# Refining a nanobody against the plasmid stabilization protein ParE

The starting design is a nanobody, a single antibody domain, that sits against ParE using its CDR loops and one face of its framework. Every structure and binding effect described here is computed, and none has been measured. Residues are numbered sequentially along each chain, not by an antibody convention.

Target sequence: MNYRIELAATAKADIRETTRWLRDEASQAVADRWLAGLDKAMATLASCPLLCPVAAENDKFDVEIRELLHGRKKNKYRIIFTIRDDQVFILYVRHVVRDEIEPETAP

Starting nanobody: QVQLQESGGGLVQPGGSLRLSCAASGDTSRILIMGWYRQSPGKQRELVATITSGDITDHVYSVKGRFTISRENAKNAWYLQMNSLKPEDTGVYYCHAIDLRLAESWGQGTQVTVSS

Predicted complex (target, then binder):
Amino acid sequence: MNYRIELAATAKADIRETTRWLRDEASQAVADRWLAGLDKAMATLASCPLLCPVAAENDKFDVEIRELLHGRKKNKYRIIFTIRDDQVFILYVRHVVRDEIEPETAP
Amino acid sequence: QVQLQESGGGLVQPGGSLRLSCAASGDTSRILIMGWYRQSPGKQRELVATITSGDITDHVYSVKGRFTISRENAKNAWYLQMNSLKPEDTGVYYCHAIDLRLAESWGQGTQVTVSS
């Protein structure tokens, strides 16, 4: 049971935006703790990623997507990923309060 | 491997418009996520907008309402319509793709300069 964890550029962008926001609105220490916790959560996907439920947006993607919830109460995040062969590919890291991803969203 | 080619960059006055195009070629895999990133002088490359094969779009806050990502299903091509351009939008714009094999590809970049 040996999945490789990879971050897509989209997920890296999400993480960068979230850490910047946490630093500005709270502190660098809060941002650092959040990132460390996220890293641990993502690492759990190396063993049993198929235990994570299919994401609500799944029918809007050409591949099966799943989610791992991370965090507590108002600081929960969705780690959105897909699995191919022995790879877990993390596509997004989104705050749960954010609206679902919708097709054809106008700017 | 997918190869990406940007076009449409250039010099424009503040308040002006540009349309960037990205064309994909090479291996005939289906593209899952298409995107635009930019890099301003002295800064890290940042996401601007994405669109999925299911037409889910996302734009960063600083460009929302001014920039629109779109795609052409039949052509493996996507676009960034940039309106109401500001000097802060100056930078090198890169197109990006994630295909169904989960391979990521980047274009070479196209310069956008917004100045008086």

The binder's CDR3 lies over the target's strands, with I98, L102 and E104 all touching ParE's F89. CDR1 and CDR2 meet the target's K60 to V63 stretch and reach across to its Y92 and R94. In the binder's framework, Y37, L47 and W106 rest on a target helix at A9 and A13.

Each step makes one or more replacements in the baseline, the best design so far, and compares the variant with it.

## CDR2 and the contacts around F89

Step 1 is T52I/D58M/L102Q. In the baseline, the binder's T52 rests on the target's F61, D58 forms salt bridges with R94 and R98, and L102 lies against T82, R84 and F89. Given these replacements, the nanobody is predicted to bind ParE less well. No reliable pose emerges, so the new contacts are unknown. Losing a charge pair and putting an amide beside an aromatic ring could both be costly, but their effects cannot be separated.

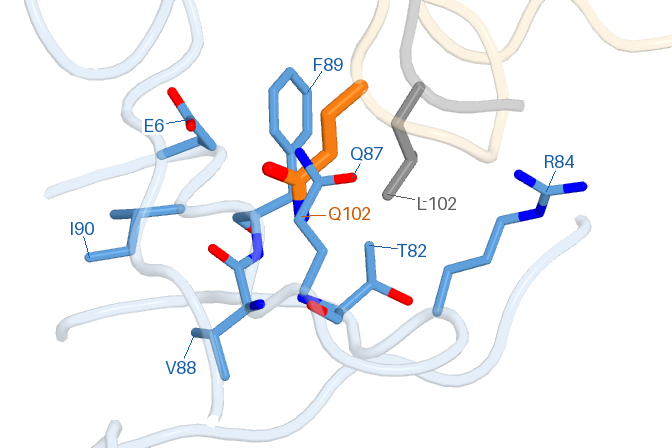
L102Q overlaid on the baseline pose near ParE's T82, R84 and F89, with the old side chain gray, the new one orange and target residues blue. These views use one predicted model apiece and draw its polar contacts as dashes; the text goes by what most predictions agree on, which may be fewer bonds.

Step 2 is E104W. The binder's glutamate touches the target's A8 and F89 and accepts a hydrogen bond from the backbone of A9. The predicted result is a loss of binding relative to the baseline. The variant's placement is uncertain. Tryptophan is much bulkier and cannot accept that bond as a carboxylate does, which may outweigh any extra packing.

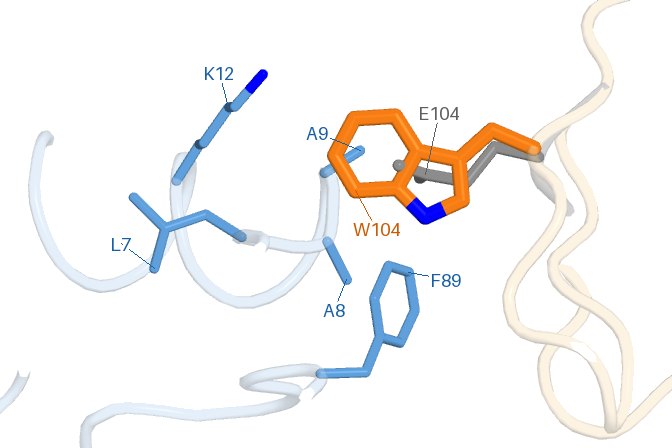
E104W overlaid on the baseline pose beside the target's A8, A9 and F89.

Step 3 is G54T, at a CDR2 glycine that only grazes the target's K60. This variant is dropped, as it is expected to bind more weakly. It has no dependable pose. Glycine allows backbone angles that a branched residue such as threonine resists, so the loop may need it to turn beside the target.

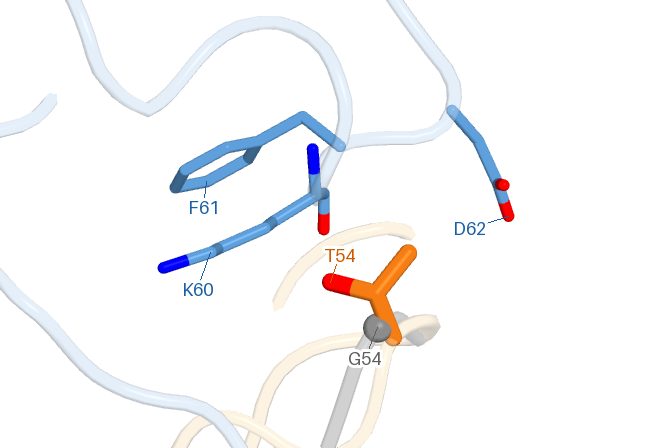
G54T overlaid on the baseline pose next to the target's K60, F61 and D62.

Step 4, E104D, shortens the glutamate that lies on the target's A8 and F89 and bonds to the A9 backbone. Judged against the baseline, the predicted hold is looser, and the model cannot place the variant with confidence. Aspartate keeps the charge, so charge alone seems insufficient. Together with E104W, this suggests that the site needs a hydrogen-bond acceptor with glutamate's reach.

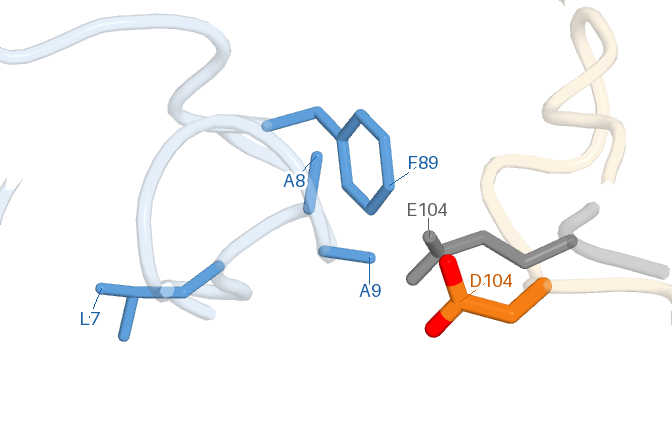
E104D beside the target's L7, A8, A9 and F89.

Step 5 is I33M/D58K/L102T. The binder's I33 sits against the target's Y92, D58 pairs with R94 and R98, and L102 covers T82, R84 and F89. Computed binding strength shrinks, and the pose is unresolved. A lysine facing arginines should be repelled, and threonine offers less nonpolar surface than leucine, though no replacement is tested alone here.

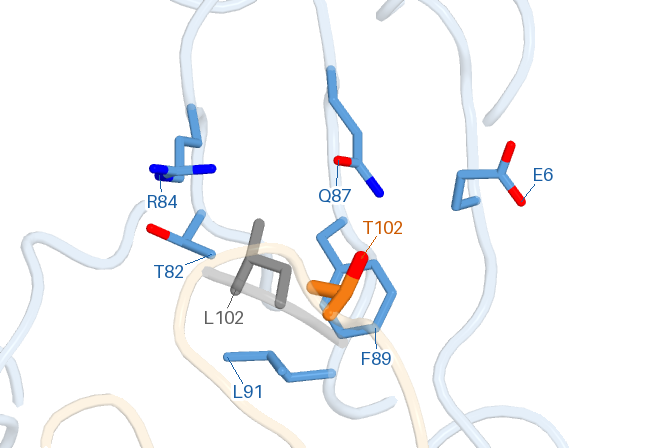
L102T overlaid on the baseline pose near the target's T82, R84 and F89.

Step 6 is I33D/S53W/E104D. Beforehand, I33 contacts the target's Y92, S53 hydrogen-bonds to D62, and E104 meets A8, A9 and F89. With these changes, the nanobody is expected to bind worse. Its position on ParE is unclear. E104D is already unfavorable alone, so the result says little about the charge added at 33 or the bulk added at 53.

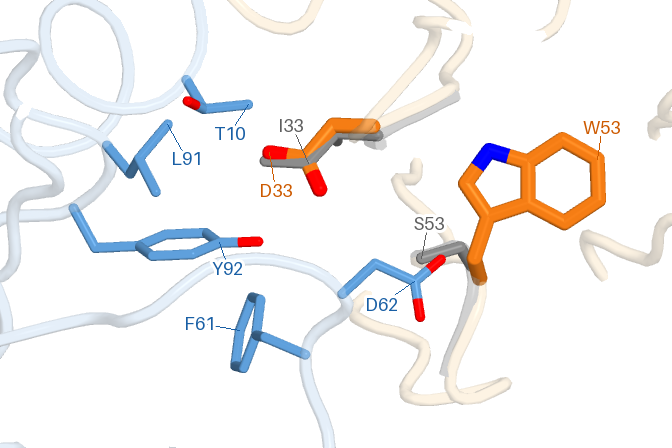
I33D and S53W overlaid on the baseline pose near the target's F61, D62, L91 and Y92.

## CDR3 and CDR1 beside D62 and V63

Step 7 is L100T/R101Y/A103R, all in CDR3. The binder's L100 leans on the target's D62, R101 just brushes R84, and A103 has no consistent partner. Here the result is a computed gain in binding, and the variant becomes the baseline. T100 now rests on the target's V63 and Y101 lies against R84, while R103 still makes no lasting contact.

Tyrosine removes a positive charge from beside a target arginine and supplies a ring that arginine can lie along. Threonine is smaller than leucine, with a methyl group suited to valine. Both are plausible sources of the gain, but the credit belongs to the set.

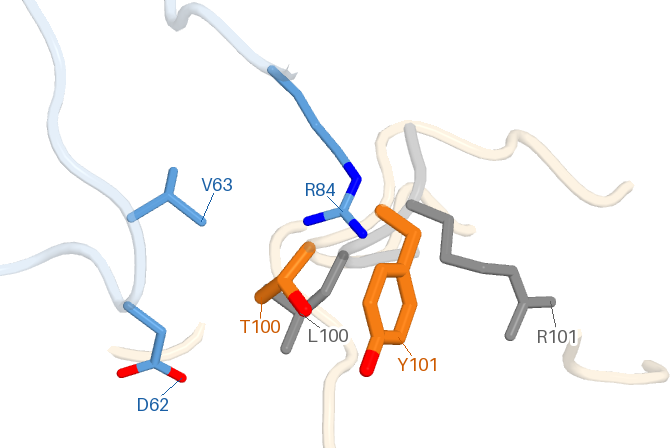
L100T and R101Y with the target's D62, V63 and R84.

Step 8 is I98P, replacing a CDR3 isoleucine that presses on the target's F89. The variant is set aside, with much weaker predicted binding and no trustworthy pose. Proline has less nonpolar reach, lacks a backbone NH and restricts the chain. It may therefore both weaken the F89 contact and distort CDR3.

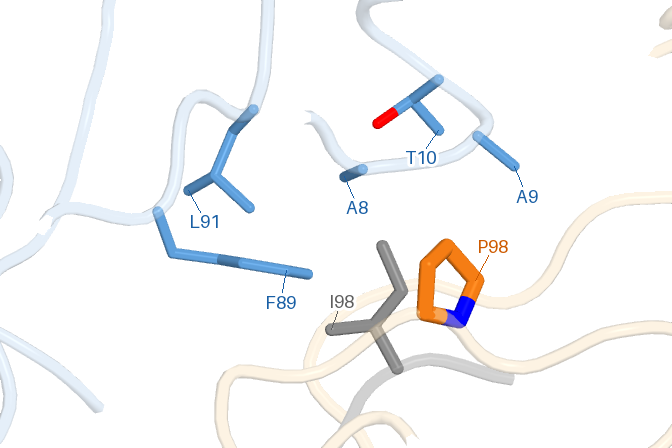
I98P overlaid on the baseline pose near the target's A9, F89 and L91.

Step 9 is I31T/L32S/D58T. In the current baseline, I31 skims the target's D62, L32 lies on F61 and V63, and D58 forms a salt bridge with R94. The modelled hold is far looser, and no clear binding mode is found. Serine would cover the hydrophobic F61 and V63 poorly, and threonine at 58 cannot keep the salt bridge. Either could matter, as could the change at 31.

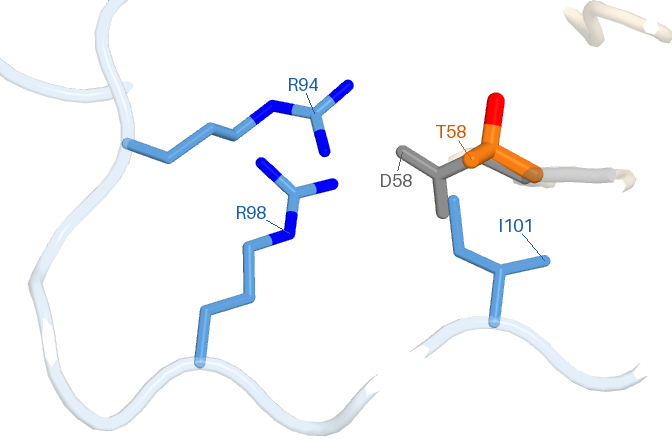
D58T overlaid on the baseline pose near the target's R94, R98 and I101.

Step 10 is T100D, at the threonine resting on the target's V63. Predicted binding strength falls. The aspartate makes only glancing contact with V63 and R84. It probably loses the fit of threonine's methyl group while bringing a negative charge close to the target's D62, and the nearby arginine evidently does not compensate.

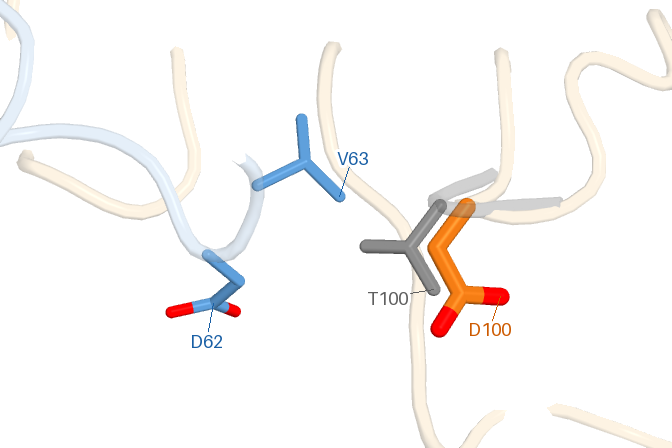
T100D next to the target's D62 and V63.

Step 11 is I31P, at a CDR1 isoleucine that only just reaches the target's D62. Given this proline, the nanobody is predicted to bind better, and the replacement is carried forward. P31 touches D62 just as lightly, so contacts do not explain the gain. One possibility is that proline steadies CDR1 in a shape that presents its neighbors well. Unlike I98P, it displaces no firm contact with ParE.

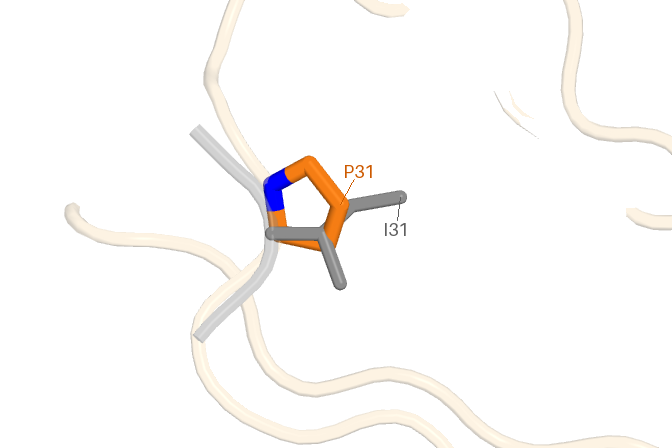
I31P, with no target residue close enough to be drawn.

## The contacts at Y92, F89 and K60

Step 12 is I33N, at the isoleucine lying against the target's Y92. The computed result is a large loss of binding, with no convincing pose. Asparagine is close to isoleucine in size but polar, which suggests that this spot needs a nonpolar surface. The earlier methionine and aspartate came with other changes, so they add little evidence about which shape fits.

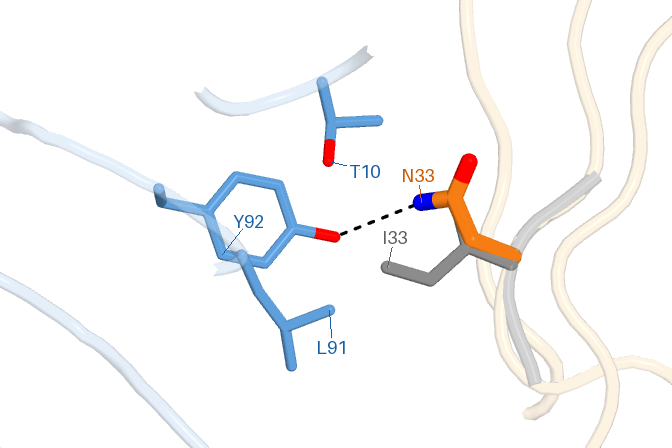
I33N near the target's T10, L91 and Y92.

Step 13 is L102Y. The binder's leucine is nestled among the target's T82, R84 and F89. This variant is discarded, since its predicted binding is far weaker. The model does not settle on a placement. Tyrosine suits R84 from position 101, yet at 102 a long, rigid ring may not fit the space that leucine fills. The polar glutamine and smaller threonine tried here also belong to variants predicted to be weaker, consistent with a need for both the right size and a nonpolar character.

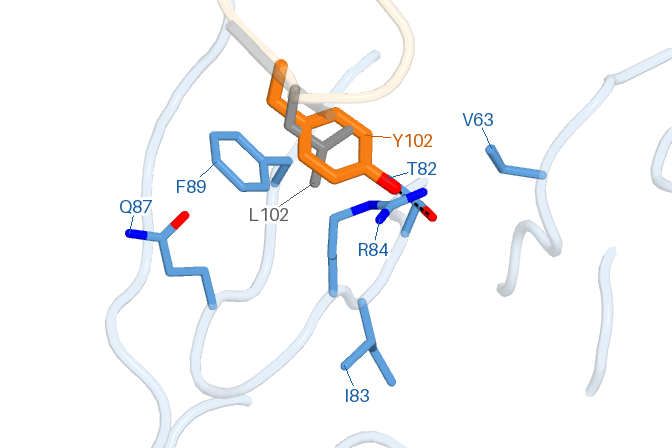
L102Y among the target's V63, T82, R84 and F89.

Step 14 is I56L, at a CDR2 residue touching the target's K60. Judged against the baseline, the predicted hold is firmer, and this variant takes its place. L56 keeps the K60 contact and also reaches E57. Leucine branches farther from the backbone than isoleucine, which may help it lie along the hydrocarbon stems of those charged side chains.

Other contacts shift too. The binder's I33 gains the target's L91, T52 hydrogen-bonds to the K60 backbone, and S53 moves its hydrogen bond from the side chain of D62 to its backbone. The framework's Q44 loses its hydrogen bond to the target's R16. The gain may thus reflect a small reseating of the nanobody.

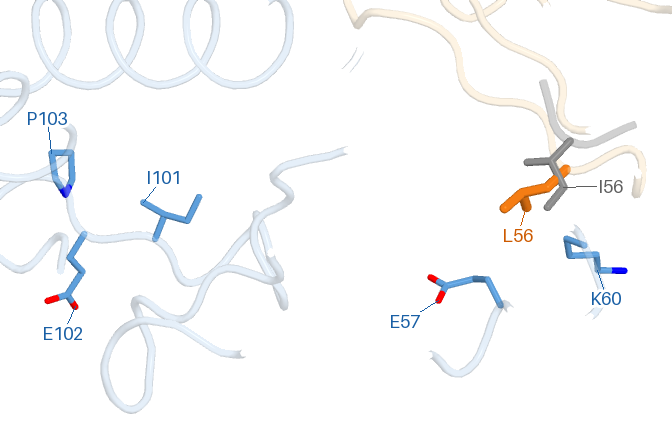
I56L with the target's E57, K60 and I101 to P103.

Step 15 is T50F/D58N/L102F. The baseline's T50 hydrogen-bonds to the target's Y92, D58 pairs with R94, and L102 sits on T82, R84 and F89. Expected binding strength drops sharply, and the pose is uncertain. The variant gives up a hydroxyl at 50 and a charge at 58, and puts another ring at 102. This agrees with the L102Y result, although no single cause can be assigned.

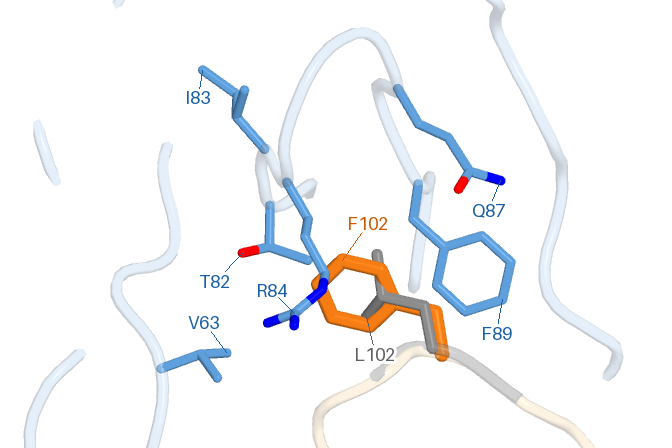
L102F among the target's V63, T82, R84 and F89.

Step 16 is R30K/L102Y/E104Q. The binder's R30 forms a salt bridge with the target's D62, L102 contacts T82, R84 and F89, and E104 meets A8, F89 and the A9 backbone. With these replacements, the nanobody is predicted to bind much worse. No reliable pose is obtained. L102Y alone causes a large predicted loss, so the milder changes at 30 and 104 cannot be judged.

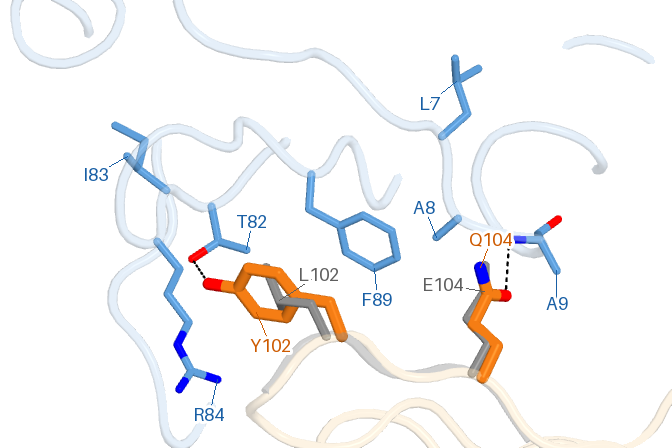
L102Y and E104Q near the target's A8, A9, T82, R84 and F89.

## The resulting complex

The best design is the baseline from step 14, carrying I31P/I56L/L100T/R101Y/A103R. It is predicted to bind far better than the starting nanobody, and its interface is modelled with confidence.

Final nanobody: QVQLQESGGGLVQPGGSLRLSCAASGDTSRPLIMGWYRQSPGKQRELVATITSGDLTDHVYSVKGRFTISRENAKNAWYLQMNSLKPEDTGVYYCHAIDTYLRESWGQGTQVTVSS

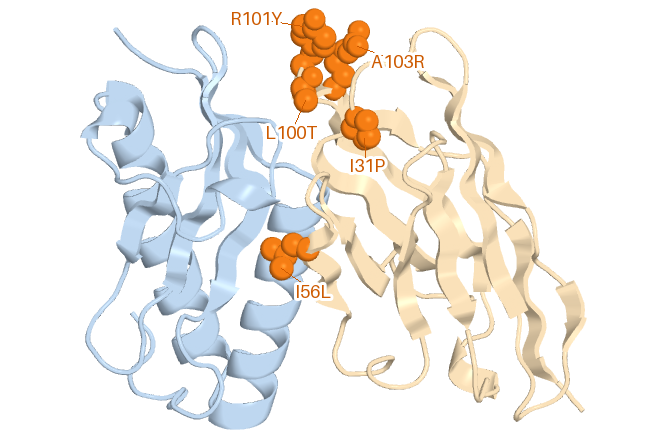
The whole final complex, with ParE pale blue, the nanobody pale orange and the side chains that differ from the start as orange spheres.

## What ParE wants from a binder

The predictions favor aliphatic side chains on ParE's aromatic patches: the binder's I98 and L102 on F89, I33 on F61, L91 and Y92, and L32 on F61, V63 and L91. They also favor a full-length glutamate at 104 to reach the target's A9 backbone, and glycine at 54, whose backbone bonds to that of K60 in the final model.

Around this core, they favor leucine at 56 along the target's E57 and K60, proline at 31, and the CDR3 combination of T100 on V63, Y101 on R84 and R103. The final model also keeps salt bridges from the binder's R30 to D62 and D58 to R94, hydrogen bonds from T50, T52 and S53, and contacts from Y37, L47, H96 and W106 to the target's helix, though none of these is tested alone.

The clearest things to avoid, by these predictions, are asparagine at 33, proline at 98 and tyrosine at 102, followed by threonine at 54, aspartate at 100, and tryptophan or aspartate at 104. Every variant that gives up the acid at 58 is also predicted to be weaker, always alongside other changes, so keeping it is the cautious choice.